Scientist: The target is a lipocalin-like domain-containing protein from a Candidatus Bathyarchaeota archaeon: MSITDFVGTWRLQSVETRKEDGSLHRQGKRKGYLIYSPEGYMGVSFMKEGRTEFASGDIRGGTVDEKIEAFNGYISYSGRFEVKDDKVIHVIEVSLFPNWIGERQERFYSFEDDTLTLSTPLQLVGGMMLSSHLVWEKVRD

The starting binder is a nanobody, numbered sequentially: DVQLVESGGGLVQPGGSLRLSCAASESIFRSSQLAWYRQGPGEQRELVAVIDRGGETGYADSVKGRFTISRDNAKNMVYLLMSNLRPEDTAVYYCNRNSSTPWGQGTQVTVSS

Computed backbone of the complex, before any changes:
């Protein structure tokens, strides 16, 4: 697979976290987009469904709890990408989670028809060893 | 510019022990998580053990109870103490942060009679 196979807009179809043995840990409803540009840049954003609005309606407002909920329900980062062997590398320059800035994170990929599956290796998340598996469908029109 | 340097591998008999070391730059050492990975012949690289900045650890099921990850903040070192080694533990072992490129050269562990 080459860089040109990745280029395009992809709509999130499913998100699963899995335990080391491959069994499902959690499956949640998320909405999102993944974009790979011809210039070698990428951006991804996805969010949980049913996000609670800030009661004030002020973009600079919100309670502590509202901000925590909003942060916990959203993932976003962007930067460049590279394709090497069976992996795509996300070179993160901009990120909601600050600890990812400057990382060159590997993703396992698999193409099937108009779907792209991206997976992380196992990571320590909330005291558990979990991998994430996101299925993306190519947007056509 | 910044390197992770793995060492301490070698040839050991089944049931033996080894301690692997990872020297990391201060910036890498302060990463949210540092981990050991391994890659056996013809296999994908897999996570073995992870330790976060607060010292919380996680282990792959295949090594739980036999391997211990630890860190020395004064020396910017991460260690993997491997006990009761088995032939299936034979692999090149790598230290990394959040499965990020580039990877080091790794250190070979061979468990053979």
């Amino acid at each position: 697979m080459s860089i040109t196979d990745f280029v395009g807009t992809w709509r999130l179809q499913s998100v699963e976290t899995r335990k080391e043995d491959g069994s499902l840990h959690r499956q949640g409803k998320r909405k999102g987009y993944l974009i790979y540009s011809p210039e070698g840049y990428m951006g991804v954003s996805f969010m949980k469904e049913g996000r609670t609005e800030f009661a004030s309606g002020d973009i600079r407002g919100g309670t502590v709890d509202e901000k925590i909920e909003a942060f916990n329900g959203y993932i976003s980062y962007s930067g460049r990408f590279e394709v090497k062997d069976d992996k795509v590398i996300h070179v993160i320059e901009v990120s909601l989670f600050p600890n990812w800035i400057g990382e060159r994170q590997e993703r396992f990929y698999s193409f099937e028809d108009d779907t792209l599956t991206l997976s992380t290796p196992l990571q320590l998340v909330g005291g558990m060893m979990l991998s994430s598996h996101l299925v993306w469908e190519k947007v056509r029109d | 510019d910044v390197q992770l340097v793995e060492s301490g591998g070698g040839l050991v008999q089944p049931g033996g022990s080894l301690r692997l070391s990872c020297a990391a730059s201060e910036s890498i050492f302060r990463s949210s998580q540092l981990a050991w990975y391994r890659q056996g012949p013809g296999e994908q690289r897999e996570l073995v053990a992870v330790i976060d900045r607060g010292g919380e650890t996680g282990y792959a099921d295949s090594v739980k109870g036999r391997f211990t990850i630890s860190r020395d903040n004064a020396k910017n070192m991460v260690y993997l103490l491997m006990s009761n080694l088995r032939p299936e533990d034979t692999a090149v072992y790598y230290c990394n942060r959040n499965s990020s490129t580039p990877w080091g050269q790794g250190t070979q562990v061979t468990v053979s009679s």

Where do they meet?

Colleague: Mainly on target strands bearing charged Arg104 and Glu106 and hydrophobic Leu124 and Met129, plus neighboring loops. All structures and outcomes here are computed predictions, untested by experiment. Each trial is compared with the reference, the best design so far.

Scientist: In the binder's CDR3, do Ser99 to Val and Ser100 to Gln raise, lower or preserve binding?

Colleague: They lower predicted binding, and no reliable pose emerges. Ser99 hydrogen-bonds to target Glu106 and rests against Pro121, while Ser100 only grazes the target. Valine lacks serine's hydroxyl, which may matter, but the two effects can't be separated.

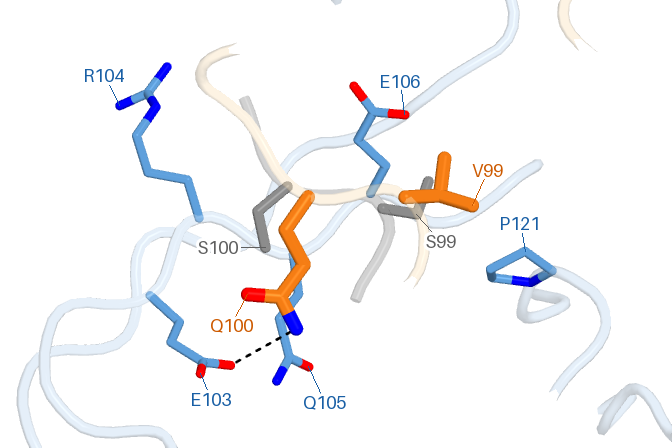
Ser99 to Val and Ser100 to Gln near target Arg104, Glu106 and Pro121, with old side chains gray, new ones orange and target residues blue. The close-ups each come from a single predicted structure, whose polar contacts are dashed; the text goes by what most predictions agree on, which may be fewer bonds.

Scientist: What are Gln33 to Asn, Tyr59 to Met and Ser99 to Thr likely to do?

Colleague: Likely diminish binding greatly, with no dependable pose. Gln33, in CDR1, hydrogen-bonds to the backbone of target Leu124, and shorter asparagine may not reach. Threonine adds a branch near target Glu106, while Tyr59 has little contact to lose.

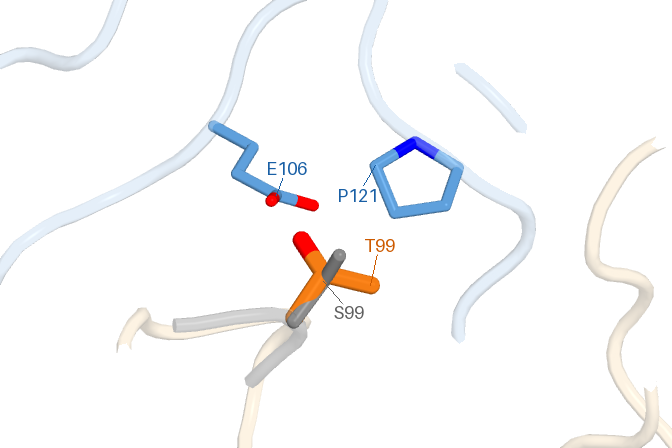
Ser99 to Thr beside target Glu106 and Pro121.

Scientist: Is the binder worse than the reference after Val50 to Glu and Gly58 to Phe, in CDR2?

Colleague: Yes, it's predicted to bind far worse, and its placement is uncertain. Val50 sits against target Leu124 and Met129, an unwelcoming surface for a charge. Gly58 skims the same pair, where a ring might not fit.

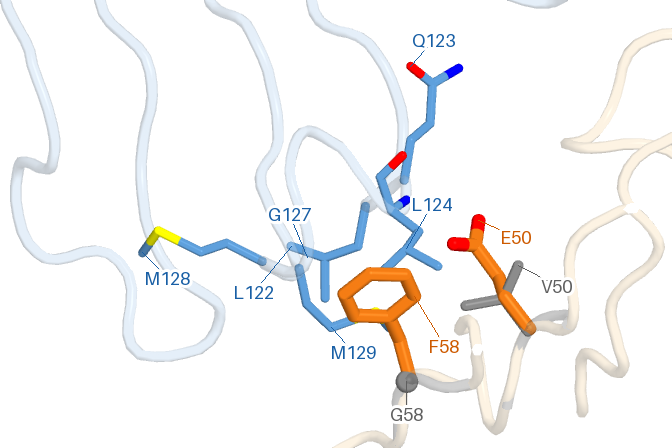
Val50 to Glu and Gly58 to Phe, laid onto the earlier pose, near target Leu124 and Met129.

Scientist: Say what Gly58 to Phe with Tyr59 to Trp does to the interaction.

Colleague: It loosens the modelled interaction greatly, again without a trustworthy pose. Both original residues only brush the target around Met129. Phe58 is shared with the previous trial, which makes it a suspect, though it isn't tested alone.

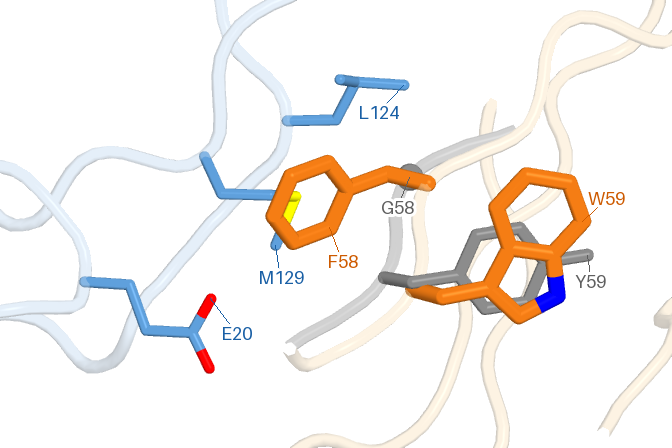
Gly58 to Phe and Tyr59 to Trp near target Glu20, Leu124 and Met129.

Scientist: Does Ser99 to Leu alone raise, lower or preserve binding?

Colleague: It lowers predicted binding and leaves no convincing pose. This time the loss belongs to position 99. Leucine's side chain can't hydrogen-bond to target Glu106, and its branched bulk may fit poorly beside Pro121.

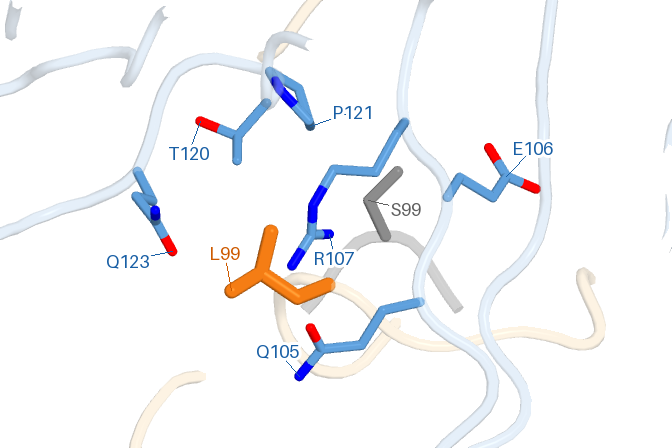
Ser99 to Leu near target Glu106 and Pro121.

Scientist: What are Asp52 to Leu, in CDR2, and Ser99 to Asn likely to do?

Colleague: Likely enhance binding, so both enter the reference. Asp52 hardly reaches target Leu124, whereas leucine lies against it, a natural hydrophobic pairing. Binder Asn99 keeps the backbone pairing with target Glu106 and adds a hydrogen bond to that backbone. Binder Glu56 also meets Leu124 now, and Ser32 meets the target's own Asn99, although Gln33 lets go of Leu124. Either substitution could supply the gain.

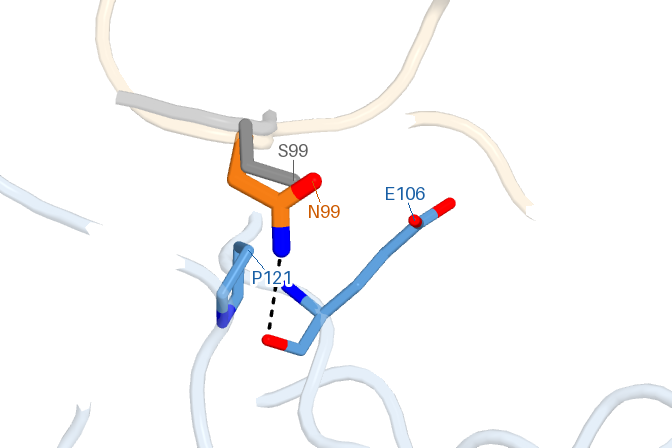
Ser99 to Asn beside target Glu106 and Pro121.

Scientist: Is the binder worse after Ser32 to Thr and Tyr59 to Trp?

Colleague: Yes, it's predicted to bind worse. Ser32 rests on target Asn99; threonine hydrogen-bonds to it and touches Phe97. Trp59 stays as peripheral as tyrosine. These contacts don't explain the decline.

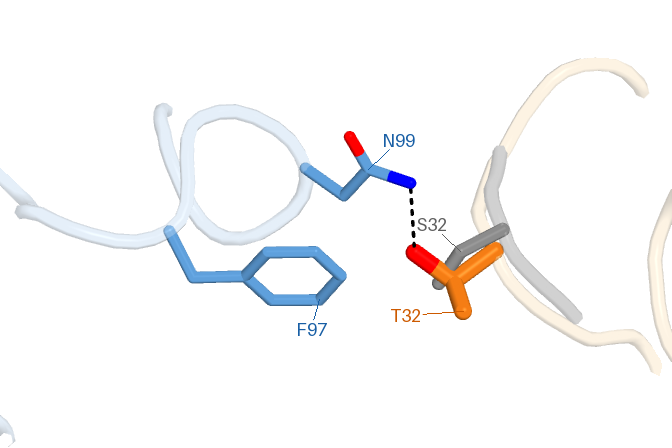
Ser32 to Thr near target Phe97 and Asn99.

Scientist: Say what Arg97 to Lys, in CDR3, does to the interaction.

Colleague: Nothing notable; the predicted interaction holds, and the reference keeps arginine. Both side chains are positive and only graze target Glu103, so little changes.

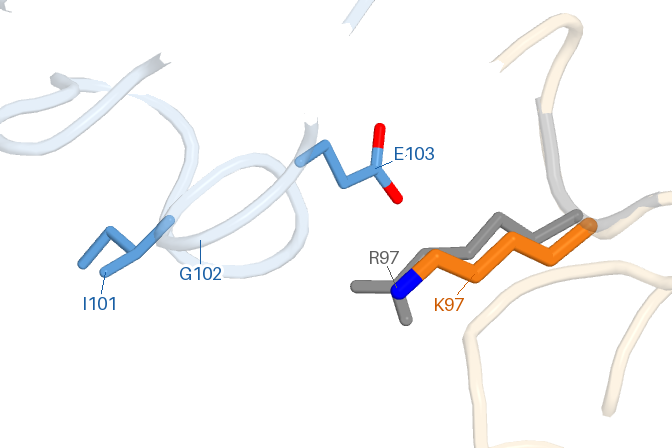
Arg97 to Lys near target Gly102 and Glu103.

Scientist: Do Leu52 to Ala and Thr101 to Ser raise, lower or preserve binding?

Colleague: They lower it, by prediction. Alanine scarcely reaches target Leu124. Thr101, in CDR3, lies against target Ile89 and Glu106 and hydrogen-bonds to Arg104, whereas serine makes only a backbone bond to Glu106. Binder Asn99 loses its bonds to Glu106 too. Gln33 regains Leu124, but that apparently doesn't compensate.

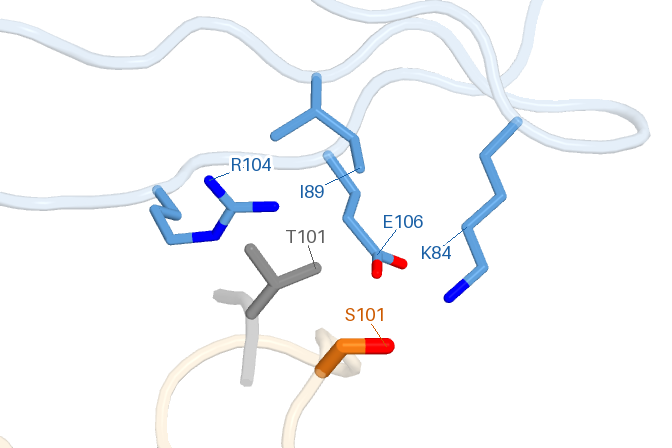
Thr101 to Ser near target Ile89, Arg104 and Glu106.

Scientist: What are Leu52 to Tyr and Ser100 to Ile likely to do?

Colleague: Likely diminish binding sharply, with no credible pose. Tyrosine may be too large for leucine's place against target Leu124. Ser100 now rests on target Arg104, in polar surroundings that may not suit isoleucine. Either could be responsible.

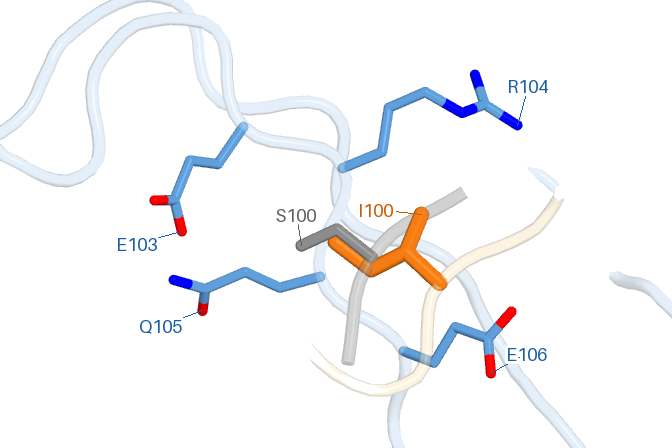
Ser100 to Ile near target Glu103, Arg104 and Glu106.

Scientist: Is the binder worse after Thr57 to Ile and Ser100 to Glu?

Colleague: No, it's predicted to bind about the same, so the reference stands. Position 57, in CDR2, only brushes target Leu124 either way. Glu100 keeps serine's contact with target Arg104 and bonds to its backbone, but also approaches negative Glu103. Attraction and repulsion may cancel.

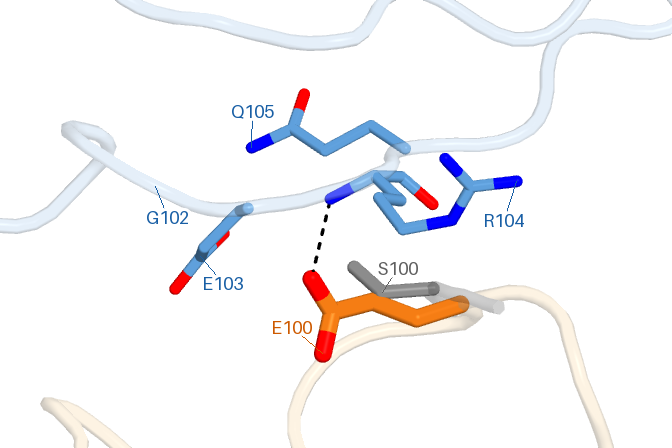
Ser100 to Glu beside target Glu103 and Arg104.

Scientist: Say what Ser32 to Asn, Asn98 to Pro and Thr101 to Asp do to the interaction.

Colleague: They tighten the modelled interaction, and all three join the reference. The pose shifts. Asp101 gives up threonine's contacts with target Ile89 and Arg104 and forms a salt bridge with Lys87, despite negative Glu106 nearby. Asn32 adds a hydrogen bond to target Asn99 and a backbone bond to Glu103. Pro98 trades hydrogen bonds to target Glu103 and Gln123 for packing against Gln123, and may stiffen CDR3. The backbone of binder Asn99 switches from Glu106 to Lys87, and Gln33 recovers its bond to Leu124. The credit can't be divided.

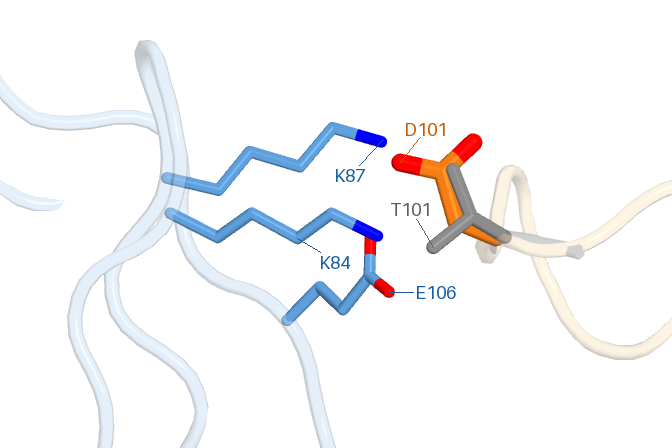
Thr101 to Asp, with the old binder laid onto the new pose, near target Lys84, Lys87 and Glu106.

Scientist: Do Leu52 to Met, Arg53 to Leu and Asp101 to Tyr raise, lower or preserve binding?

Colleague: They lower predicted binding substantially, and the pose moves again. Met52 still meets target Leu124, while position 53 loses its faint contact with target Asn99. Tyr101 lies against target Lys84, Ile89 and Glu106 but can't make the salt bridge, and binder Asn32 loses its contacts. Those polar losses plausibly outweigh the added packing.

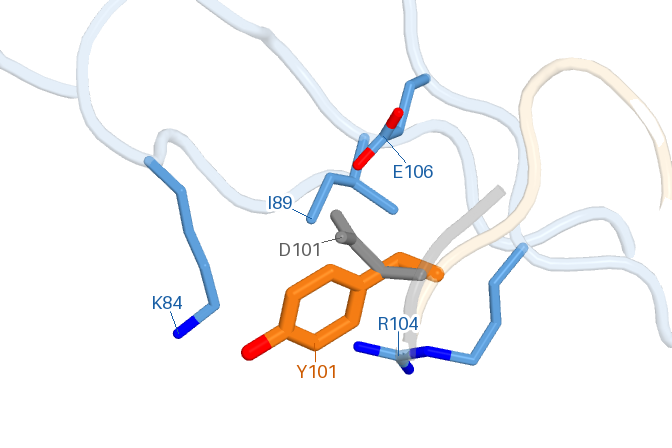
Asp101 to Tyr, with the old binder laid onto the new pose, near target Lys84, Ile89 and Glu106.

Scientist: What's Val50 to Ile likely to do?

Colleague: Likely enhance binding, and it's carried forward. In this reference, valine packs only against target Met129. Isoleucine, one carbon larger, also reaches Gln123 and Leu124, presumably filling the space more completely.

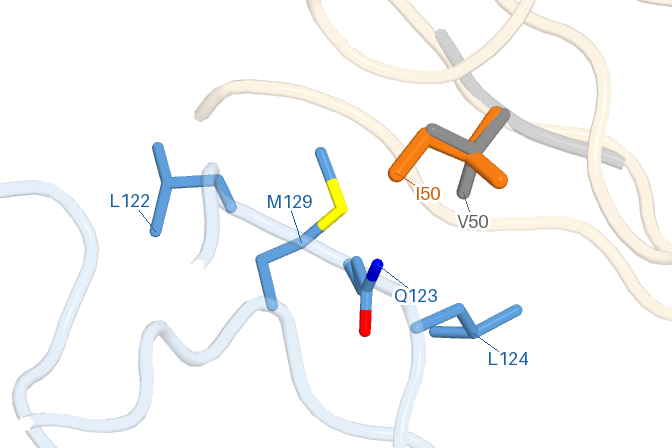
Val50 to Ile beside target Gln123, Leu124 and Met129.

Scientist: Is the binder worse after Asn32 to Lys?

Colleague: Yes, it's predicted to bind far worse, with no well-defined pose. Asn32 nestles against target Asn99 and hydrogen-bonds to it. Long, charged lysine probably can't reproduce that close fit, even with target Glu103 nearby.

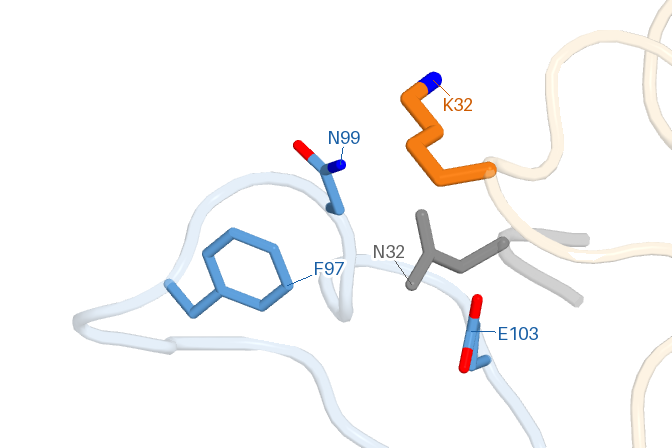
Asn32 to Lys near target Phe97, Asn99 and Glu103.

Scientist: Which design is best overall?

Colleague: The one carrying Ser32 to Asn, Val50 to Ile, Asp52 to Leu, Asn98 to Pro, Ser99 to Asn and Thr101 to Asp. It's predicted to bind far better than the start, with moderate confidence in the interface.

Its sequence is: DVQLVESGGGLVQPGGSLRLSCAASESIFRSNQLAWYRQGPGEQRELVAIILRGGETGYADSVKGRFTISRDNAKNMVYLLMSNLRPEDTAVYYCNRPNSDPWGQGTQVTVSS

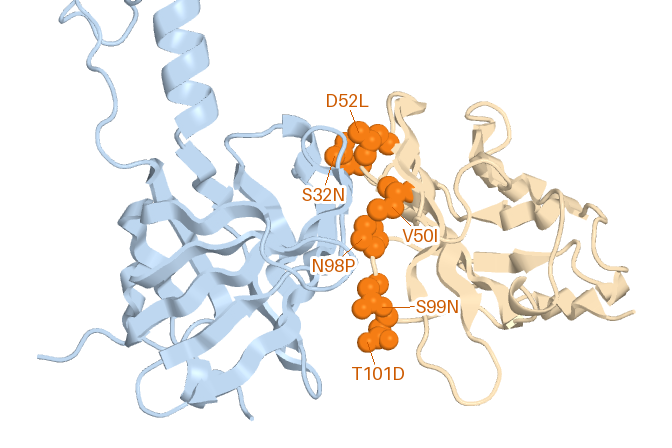
The final complex, with the target pale blue, the binder pale orange and side chains that differ from the start as orange spheres.

Scientist: So what does this target want from a binder?

Colleague: The predictions favor medium-sized hydrophobic side chains over target Leu122, Leu124 and Met129, supplied by binder Leu47, Ile50 and Leu52, with Gln33 bonding to Leu124's backbone. Elsewhere they favor compact, mostly polar residues: Asn32 against target Asn99, Pro98 against Gln123, binder Asn99 beside Pro121, and negative Asp101 facing Lys87.

They argue against lysine at binder position 32 and leucine at 99. With less certainty, because the substitutions come in groups, they also disfavor a negative charge at 50, alanine or tyrosine at 52, phenylalanine at 58, valine or threonine at 99, isoleucine at 100 and tyrosine at 101.